Interviewer: What surface of the target does the binder cover?

Designer: Mostly helices, along with a loop and the edge of a sheet, on a putative acetyltransferase from Tetrasphaera. All structures here are computed, and each mutation's effect is judged from a prediction of the interface, not measured.

Interviewer: The target is MVIRRATSRDLAPLLALRALMFTAMGASTEAVSANAWQANARRWLQVNLGNERVNITIAEVNGSAVACAIGEVVERPPSPGNPDGLVGMLGNVATFPEYRMTGLGQACVDAVMAWFREETAVTSVELFATAEGRRRYAAHGFADHPVAHLRVAIPRGDA

The starting minibinder, our initial reference, is MERLIKLMTNTFRGKYLAFIEDEETGDSAVLIAKKKEDLFERIEEYFKENPSPSEVIIVKPNGKIIKKKYKPEDKKSMEKIKKAVE

The predicted pose of the binder on its target:
């Protein structure tokens, strides 16, 4: 078992793990199979394998990636509480069901969090947690943010 | 790839799966469907948008794995894929 940064050989399992994540969040098989998001996701992963502001970490078992986590350093307008304007975003946390409860998903998260702390200038890390994952993130000090996250869809009829 | 297919088959038990790898670009896609007709339709839609030589690995709900090749210049290749999904 190895925890490591992803390389180009991991793109197929990374795409599969991302599809799994959306299926677990309730996406239909039609939505998960849509060509446009998969092509864009593969391109995004491929481009970001070498991006110093992105950490794509996988857990490898018997030569295959079975769990992953992604960290991103994102720029926001500076503020009194965040003078450098750098925020960490943690996401893409997924593990194939056969390897759940083995600590591999957590090991990927731990590696990304260590990277945020040791190799970036971020002063905070944000994520959107599923109910299943909330207790896991509490161990890293994650807590509910006092400011609500609100969202509205912007339909794009550019078909 | 063999291990990824096994992991996905176990994850999506009872579903039809297709794994597509573009031989020219290395791009990949994962298609999932409840019904064979839907899987074939999604494979067709994929290749309308990506008409490029590709390897197509089909996994049926019973775990049977069938490997085919898509060639945009060979109309029979899509018919062979259709039969493999059936």
């Amino acid at each position: 078992m190895v925890i490591r940064r992803a390389t180009s050989r991991d793109l197929a399992p990374l795409l599969a793990l991302r599809a799994l994540m959306f299926t677990a969040m309730g996406a239909s098989t039609e939505a998960v199979s849509a060509n446009a998001w998969q092509a864009n996701a593969r391109r995004w992963l491929q481009v970001n394998l070498g991006n110093e502001r992105v950490n794509i970490t996988i857990a490898e078992v018997n030569g295959s990636a079975v769990a992953c986590a992604i960290g991103e350093v994102v720029e926001r307008p500076p503020s009194p509480g965040n003078p450098d304007g750098l925020v960490g975003m943690l996401g893409n946390v997924a593990t194939f069901p056969e390897y759940r409860m083995t600590g591999l998903g957590q090991a990927c998260v731990d590696a990304v969090m260590a990277w945020f702390r040791e190799e970036t200038a971020v002063t905070s890390v944000e994520l959107f947690a599923t109910a299943e994952g909330r207790r896991r993130y509490a161990a890293h000090g994650f807590a509910d943010h006092p400011v609500a996250h609100l969202r509205v869809a912007i339909p794009r009829g550019d078909a | 790839m063999e291990r990824l297919i096994k992991l996905m088959t176990n994850t999506f038990r009872g579903k039809y799966l297709a794994f597509i790898e573009d031989e020219e670009t290395g791009d990949s896609a994962v298609l999932i469907a409840k019904k064979k007709e839907d899987l074939f339709e999604r494979i067709e839609e994929y290749f309308k948008e990506n008409p490029s030589p590709s390897e197509v690995i089909i996994v049926k709900p019973n775990g049977k794995i069938i490997k085919k090749k898509y060639k945009p210049e060979d109309k029979k290749s899509m018919e062979k894929i259709k039969k493999a999904v059936e």

What does R3L do?

Designer: It is predicted to bind much better and becomes the reference. In the binder's first helix, Arg3 lies against target Asn62 and Ser64, while leucine keeps only Ser64. The binder also shifts, and its Asp27 and Ser28 gain hydrogen bonds to target Ser8, so the benefit may come from that repositioning.

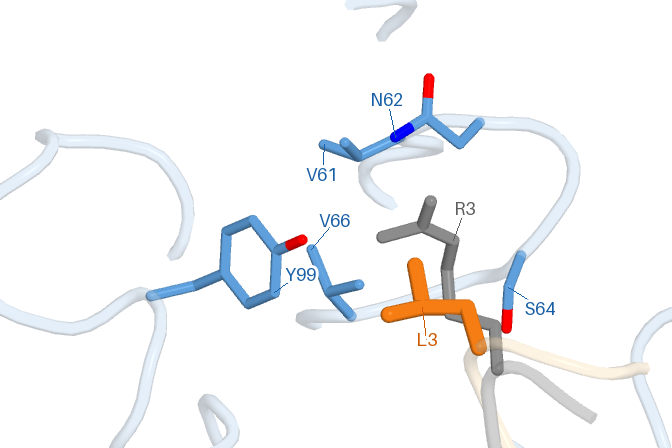
R3L beside target Asn62 and Ser64, with the old side chain gray, the new one orange and target residues blue. The close-ups each come from a single predicted structure, whose polar contacts are dashed; a bond that most other predictions lack is treated as absent in the text.

Interviewer: What about L3S with L7N?

Designer: The pair is strongly disfavored by the calculation. Ser3 hardly reaches the target. Further along the helix, Leu7 rests against target Phe96, Glu98 and Tyr99, but asparagine retains only Phe96. The binder moves and loses its bonds to target Ser8. Less hydrophobic contact is a plausible cause, though neither mutation is isolated.

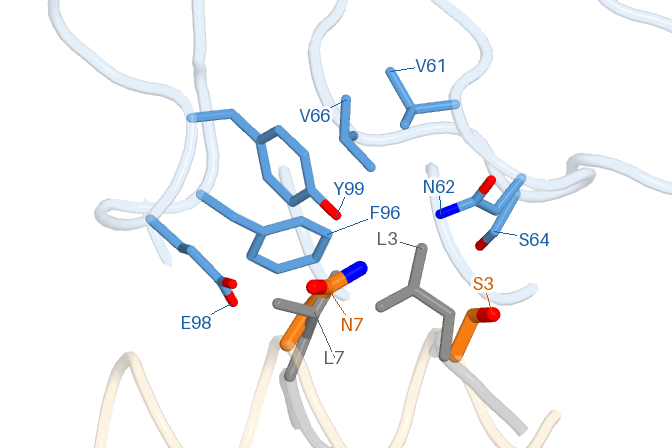
L3S and L7N near target Ser64, Phe96, Glu98 and Tyr99.

Interviewer: And D27E, in the binder's second strand?

Designer: It is expected to enhance affinity and is carried forward. Aspartate hydrogen-bonds to target Ser8. Glutamate, one carbon longer, gives up that bond but still touches Ser8, reaches target Leu11 and hydrogen-bonds to target Gln46. The extra reach probably helps.

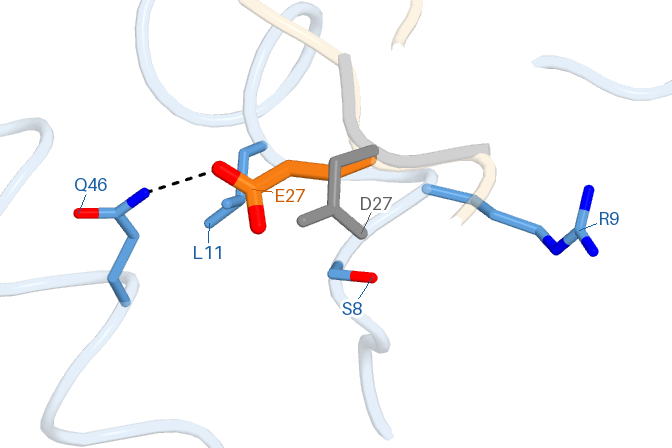
D27E with target Ser8, Leu11 and Gln46.

Interviewer: How do T11I and V30A fare together?

Designer: They outperform the reference in silico, and both stay. In the first helix, Thr11 only grazes target Leu20, Phe96 and Pro97, whereas isoleucine settles against them, as suits a nonpolar patch. On the strand, Ala30 keeps valine's contact with target Ala12 but loses Leu15. Ile11 is the tempting explanation, but the effects cannot be separated.

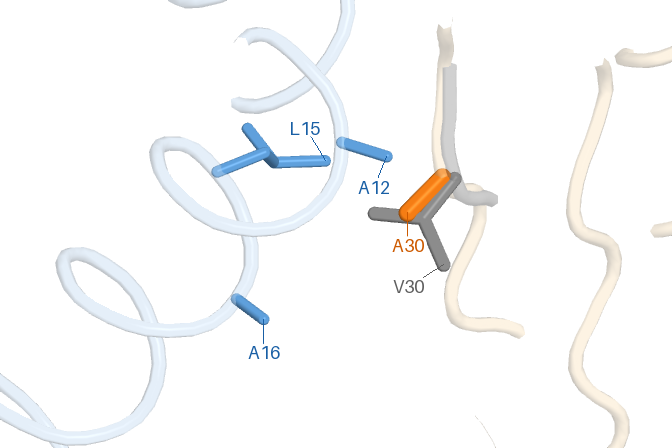
V30A beside target Ala12, Leu15 and Ala16.

Interviewer: What happens with L31F?

Designer: The score is essentially unchanged, so the reference stands. Either side chain at this strand position just brushes target Gln38, and the ring finds no new partner.

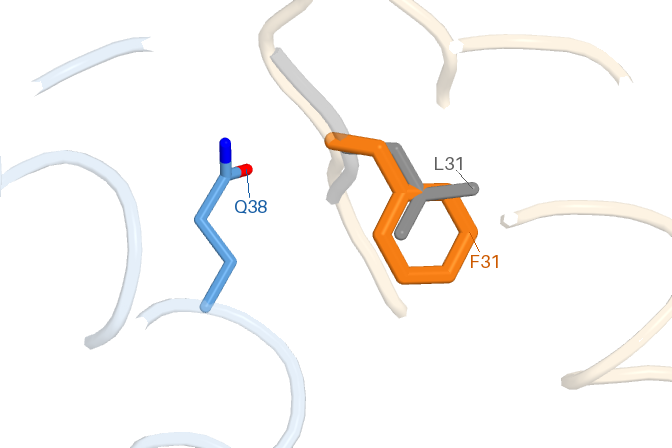
L31F near target Gln38.

Interviewer: Suppose we combine K15L, S28V and R42D?

Designer: That variant is predicted to bind worse. The binder's loop touches target Thr29 with either Lys15 or Leu15. Binder Ser28 hydrogen-bonds to the backbone of target Ser8, Arg9, Leu11 and Ala12, but valine, lacking a hydroxyl, has only a backbone bond and side-chain contact with Ala12. In the binder's second helix, Asp42 loses arginine's bond to the backbone of target Ser33. I suspect the serine's lost network, without being able to single it out.

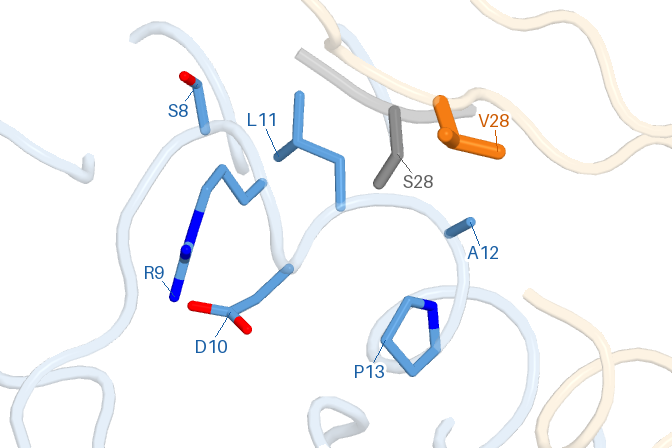
S28V against the target stretch from Ser8 to Pro13.

Interviewer: What does E27I do?

Designer: It is inferior by the score. Isoleucine keeps target Ser8 but loses both Leu11 and the bond to Gln46. A shorter, branched side chain seems unable to span this site.

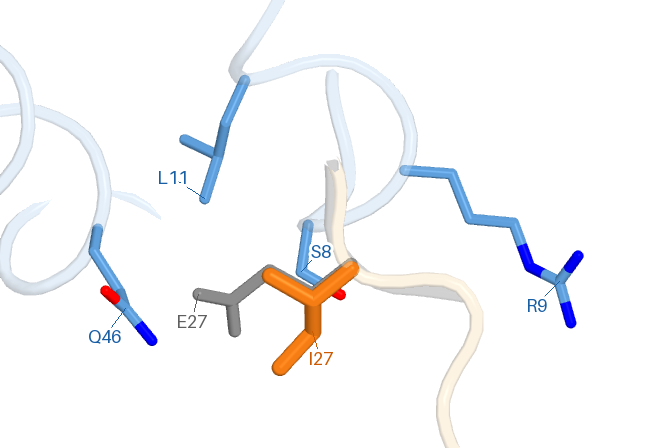
E27I with target Ser8, Leu11 and Gln46.

Interviewer: And N50S?

Designer: The calculation is indifferent, and we keep asparagine. This binder loop residue only skims target Arg42 and Gln46, and serine makes no lasting contact, so there seems little to lose.

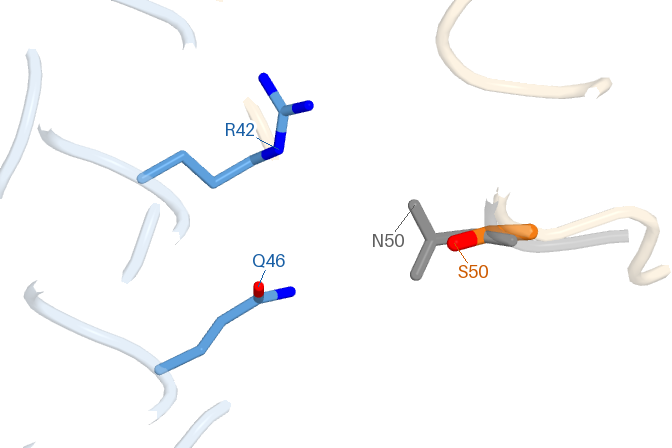
N50S near target Arg42 and Gln46.

Interviewer: How about L7Y with A29M?

Designer: They are expected to reduce affinity sharply. Tyr7 keeps leucine's partners and adds a hydrogen bond to target Tyr99, while Met29, on the strand, reaches target Arg42. Yet binder Asn10 loses its bond to target Glu98, and binder Glu45 and Glu49 lose their salt bridges to target Arg43. Perhaps the added bulk disturbs the wider fit.

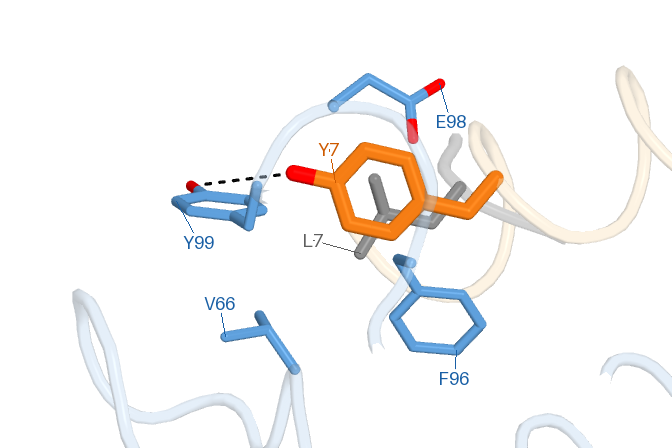
L7Y among target Phe96, Glu98 and Tyr99.

Interviewer: What comes of K15L, L31F and R42A together?

Designer: This variant is favored by the calculation and becomes the reference. Leu15 keeps target Thr29, and Phe31 now leans on target Arg42. Binder Ala42 drops arginine's bond to target Ser33 and most of its contact with Asn35, while binder Asp38 gains a backbone hydrogen bond to Asn35. Removing a long positive side chain may let this region settle closer, but no mutation can claim the credit alone.

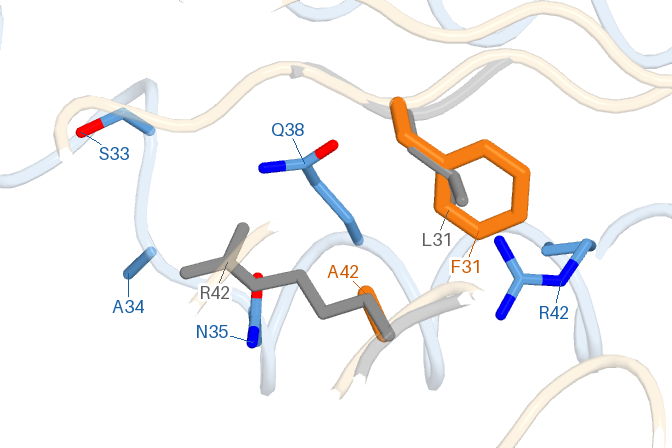
R42A and L31F near target Ser33, Asn35, Gln38 and Arg42.

Interviewer: What about N10I, in the first helix?

Designer: It performs about equally in silico and is not adopted. Asparagine's hydrogen bond to target Glu98 gives way to a glancing contact, suggesting that the bond is dispensable.

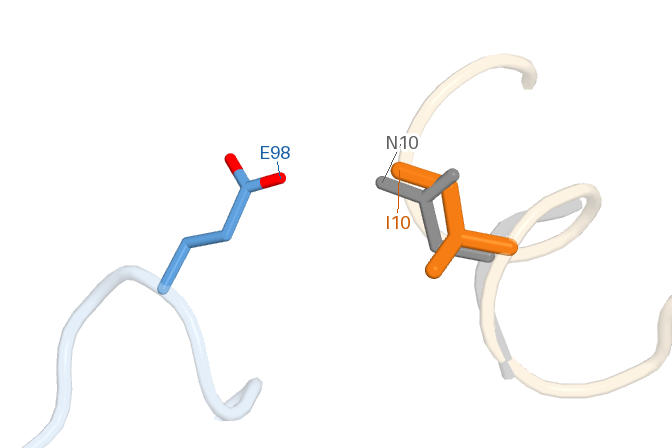
N10I beside target Glu98.

Interviewer: And F31L with Y46F?

Designer: Predicted binding stays much the same, so the reference holds. Leu31 largely loses the ring's contact with target Arg42, while Phe46, in the second helix, lies against that arginine as tyrosine does. Neither the ring at 31 nor the hydroxyl at 46 appears essential.

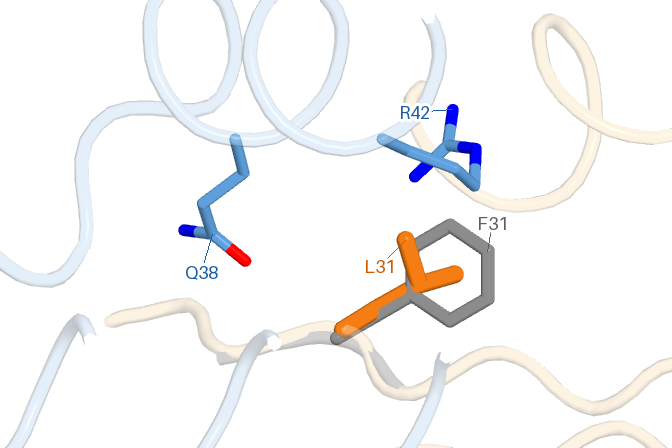
F31L near target Gln38 and Arg42.

Interviewer: How does E27Y compare?

Designer: It is level by the score, and glutamate stays. Tyrosine touches target Ser8, Leu11 and Gln46 without the hydrogen bond. Since aspartate and isoleucine both fare worse than glutamate, reach seems to matter more than charge.

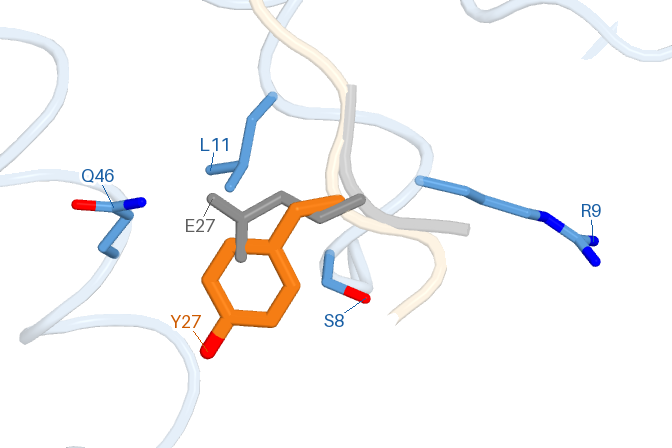
E27Y with target Ser8, Leu11 and Gln46.

Interviewer: What do M8I, F12Y and I32S do?

Designer: Together they underperform badly in silico. Ile8 keeps methionine's contact with target Ala16, and binder loop residue 12 moves from target Ala19 to Val32. On the strand, Ile32 rests against target Ser33 and makes a backbone hydrogen bond to target Gln38, but serine offers only a bond to Ser33. Binder Lys34 also loses its salt bridge to target Glu30. Any of the mutations could contribute.

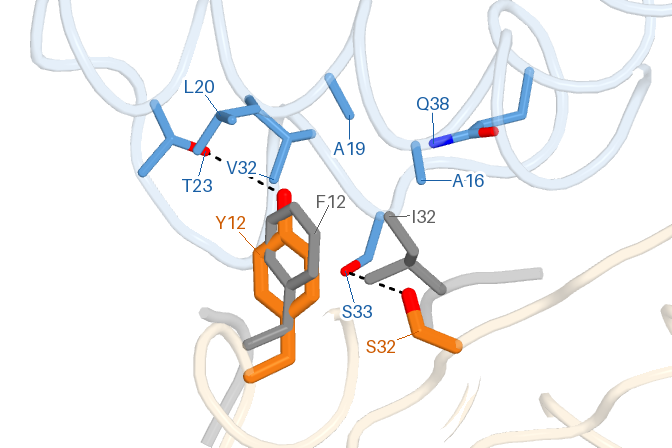
F12Y and I32S near target Ala19, Val32, Ser33 and Gln38.

Interviewer: And I32Q alone?

Designer: It is predicted to bind far worse. Glutamine hydrogen-bonds to target Val32 and Ser33, but isoleucine's snug contact and its backbone bond to Gln38 disappear. Both variants with a polar residue here do poorly, suggesting that new hydrogen bonds cannot replace the hydrophobic fit.

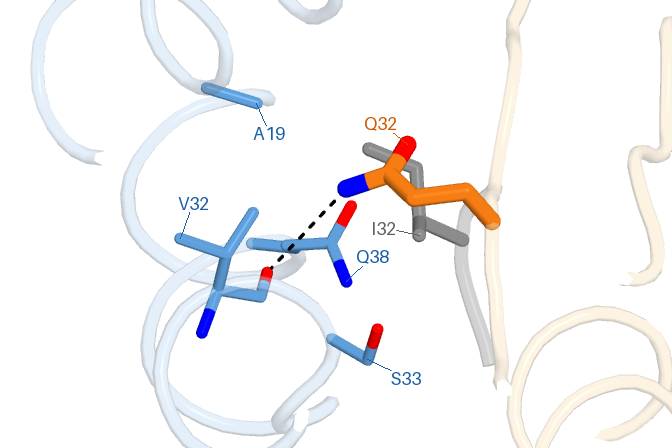
I32Q near target Val32, Ser33 and Gln38.

Interviewer: Which design is best overall?

Designer: The one carrying R3L, T11I, K15L, D27E, V30A, L31F and R42A. It is predicted to bind far better than the start, with a confidently modelled interface. Its sequence is MELLIKLMTNIFRGLYLAFIEDEETGESAAFIAKKKEDLFEAIEEYFKENPSPSEVIIVKPNGKIIKKKYKPEDKKSMEKIKKAVE

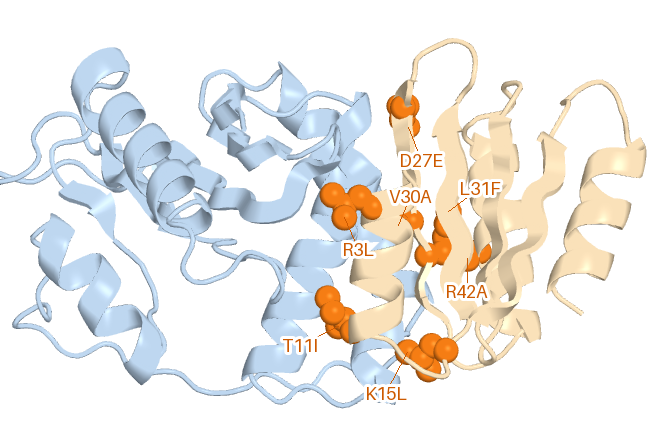
The final complex, with the target pale blue, the binder pale orange and side chains that differ from the start as orange spheres.

Interviewer: So what does this target want from a binder?

Designer: The predictions favor a hydrophobic first helix, with Leu3 beside target Ser64 and Leu4, Leu7 and Ile11 around target Phe96. On the strand, they favor a long side chain at 27 that reaches target Leu11 and Gln46, and nonpolar Ile32 against target Ser33. With less certainty, they favor Ser28 bonding to the target backbone and alanine at binder position 42. Binder Glu45 and Glu49 pair with target Arg43 in the model, while binder positions 10, 31, 46 and 50 tolerate the changes tried.

The predictions argue against polar residues at 32 and short ones at 27. They also disfavor, as pairs, small polar residues at 3 and 7 and added bulk at 7 and 29.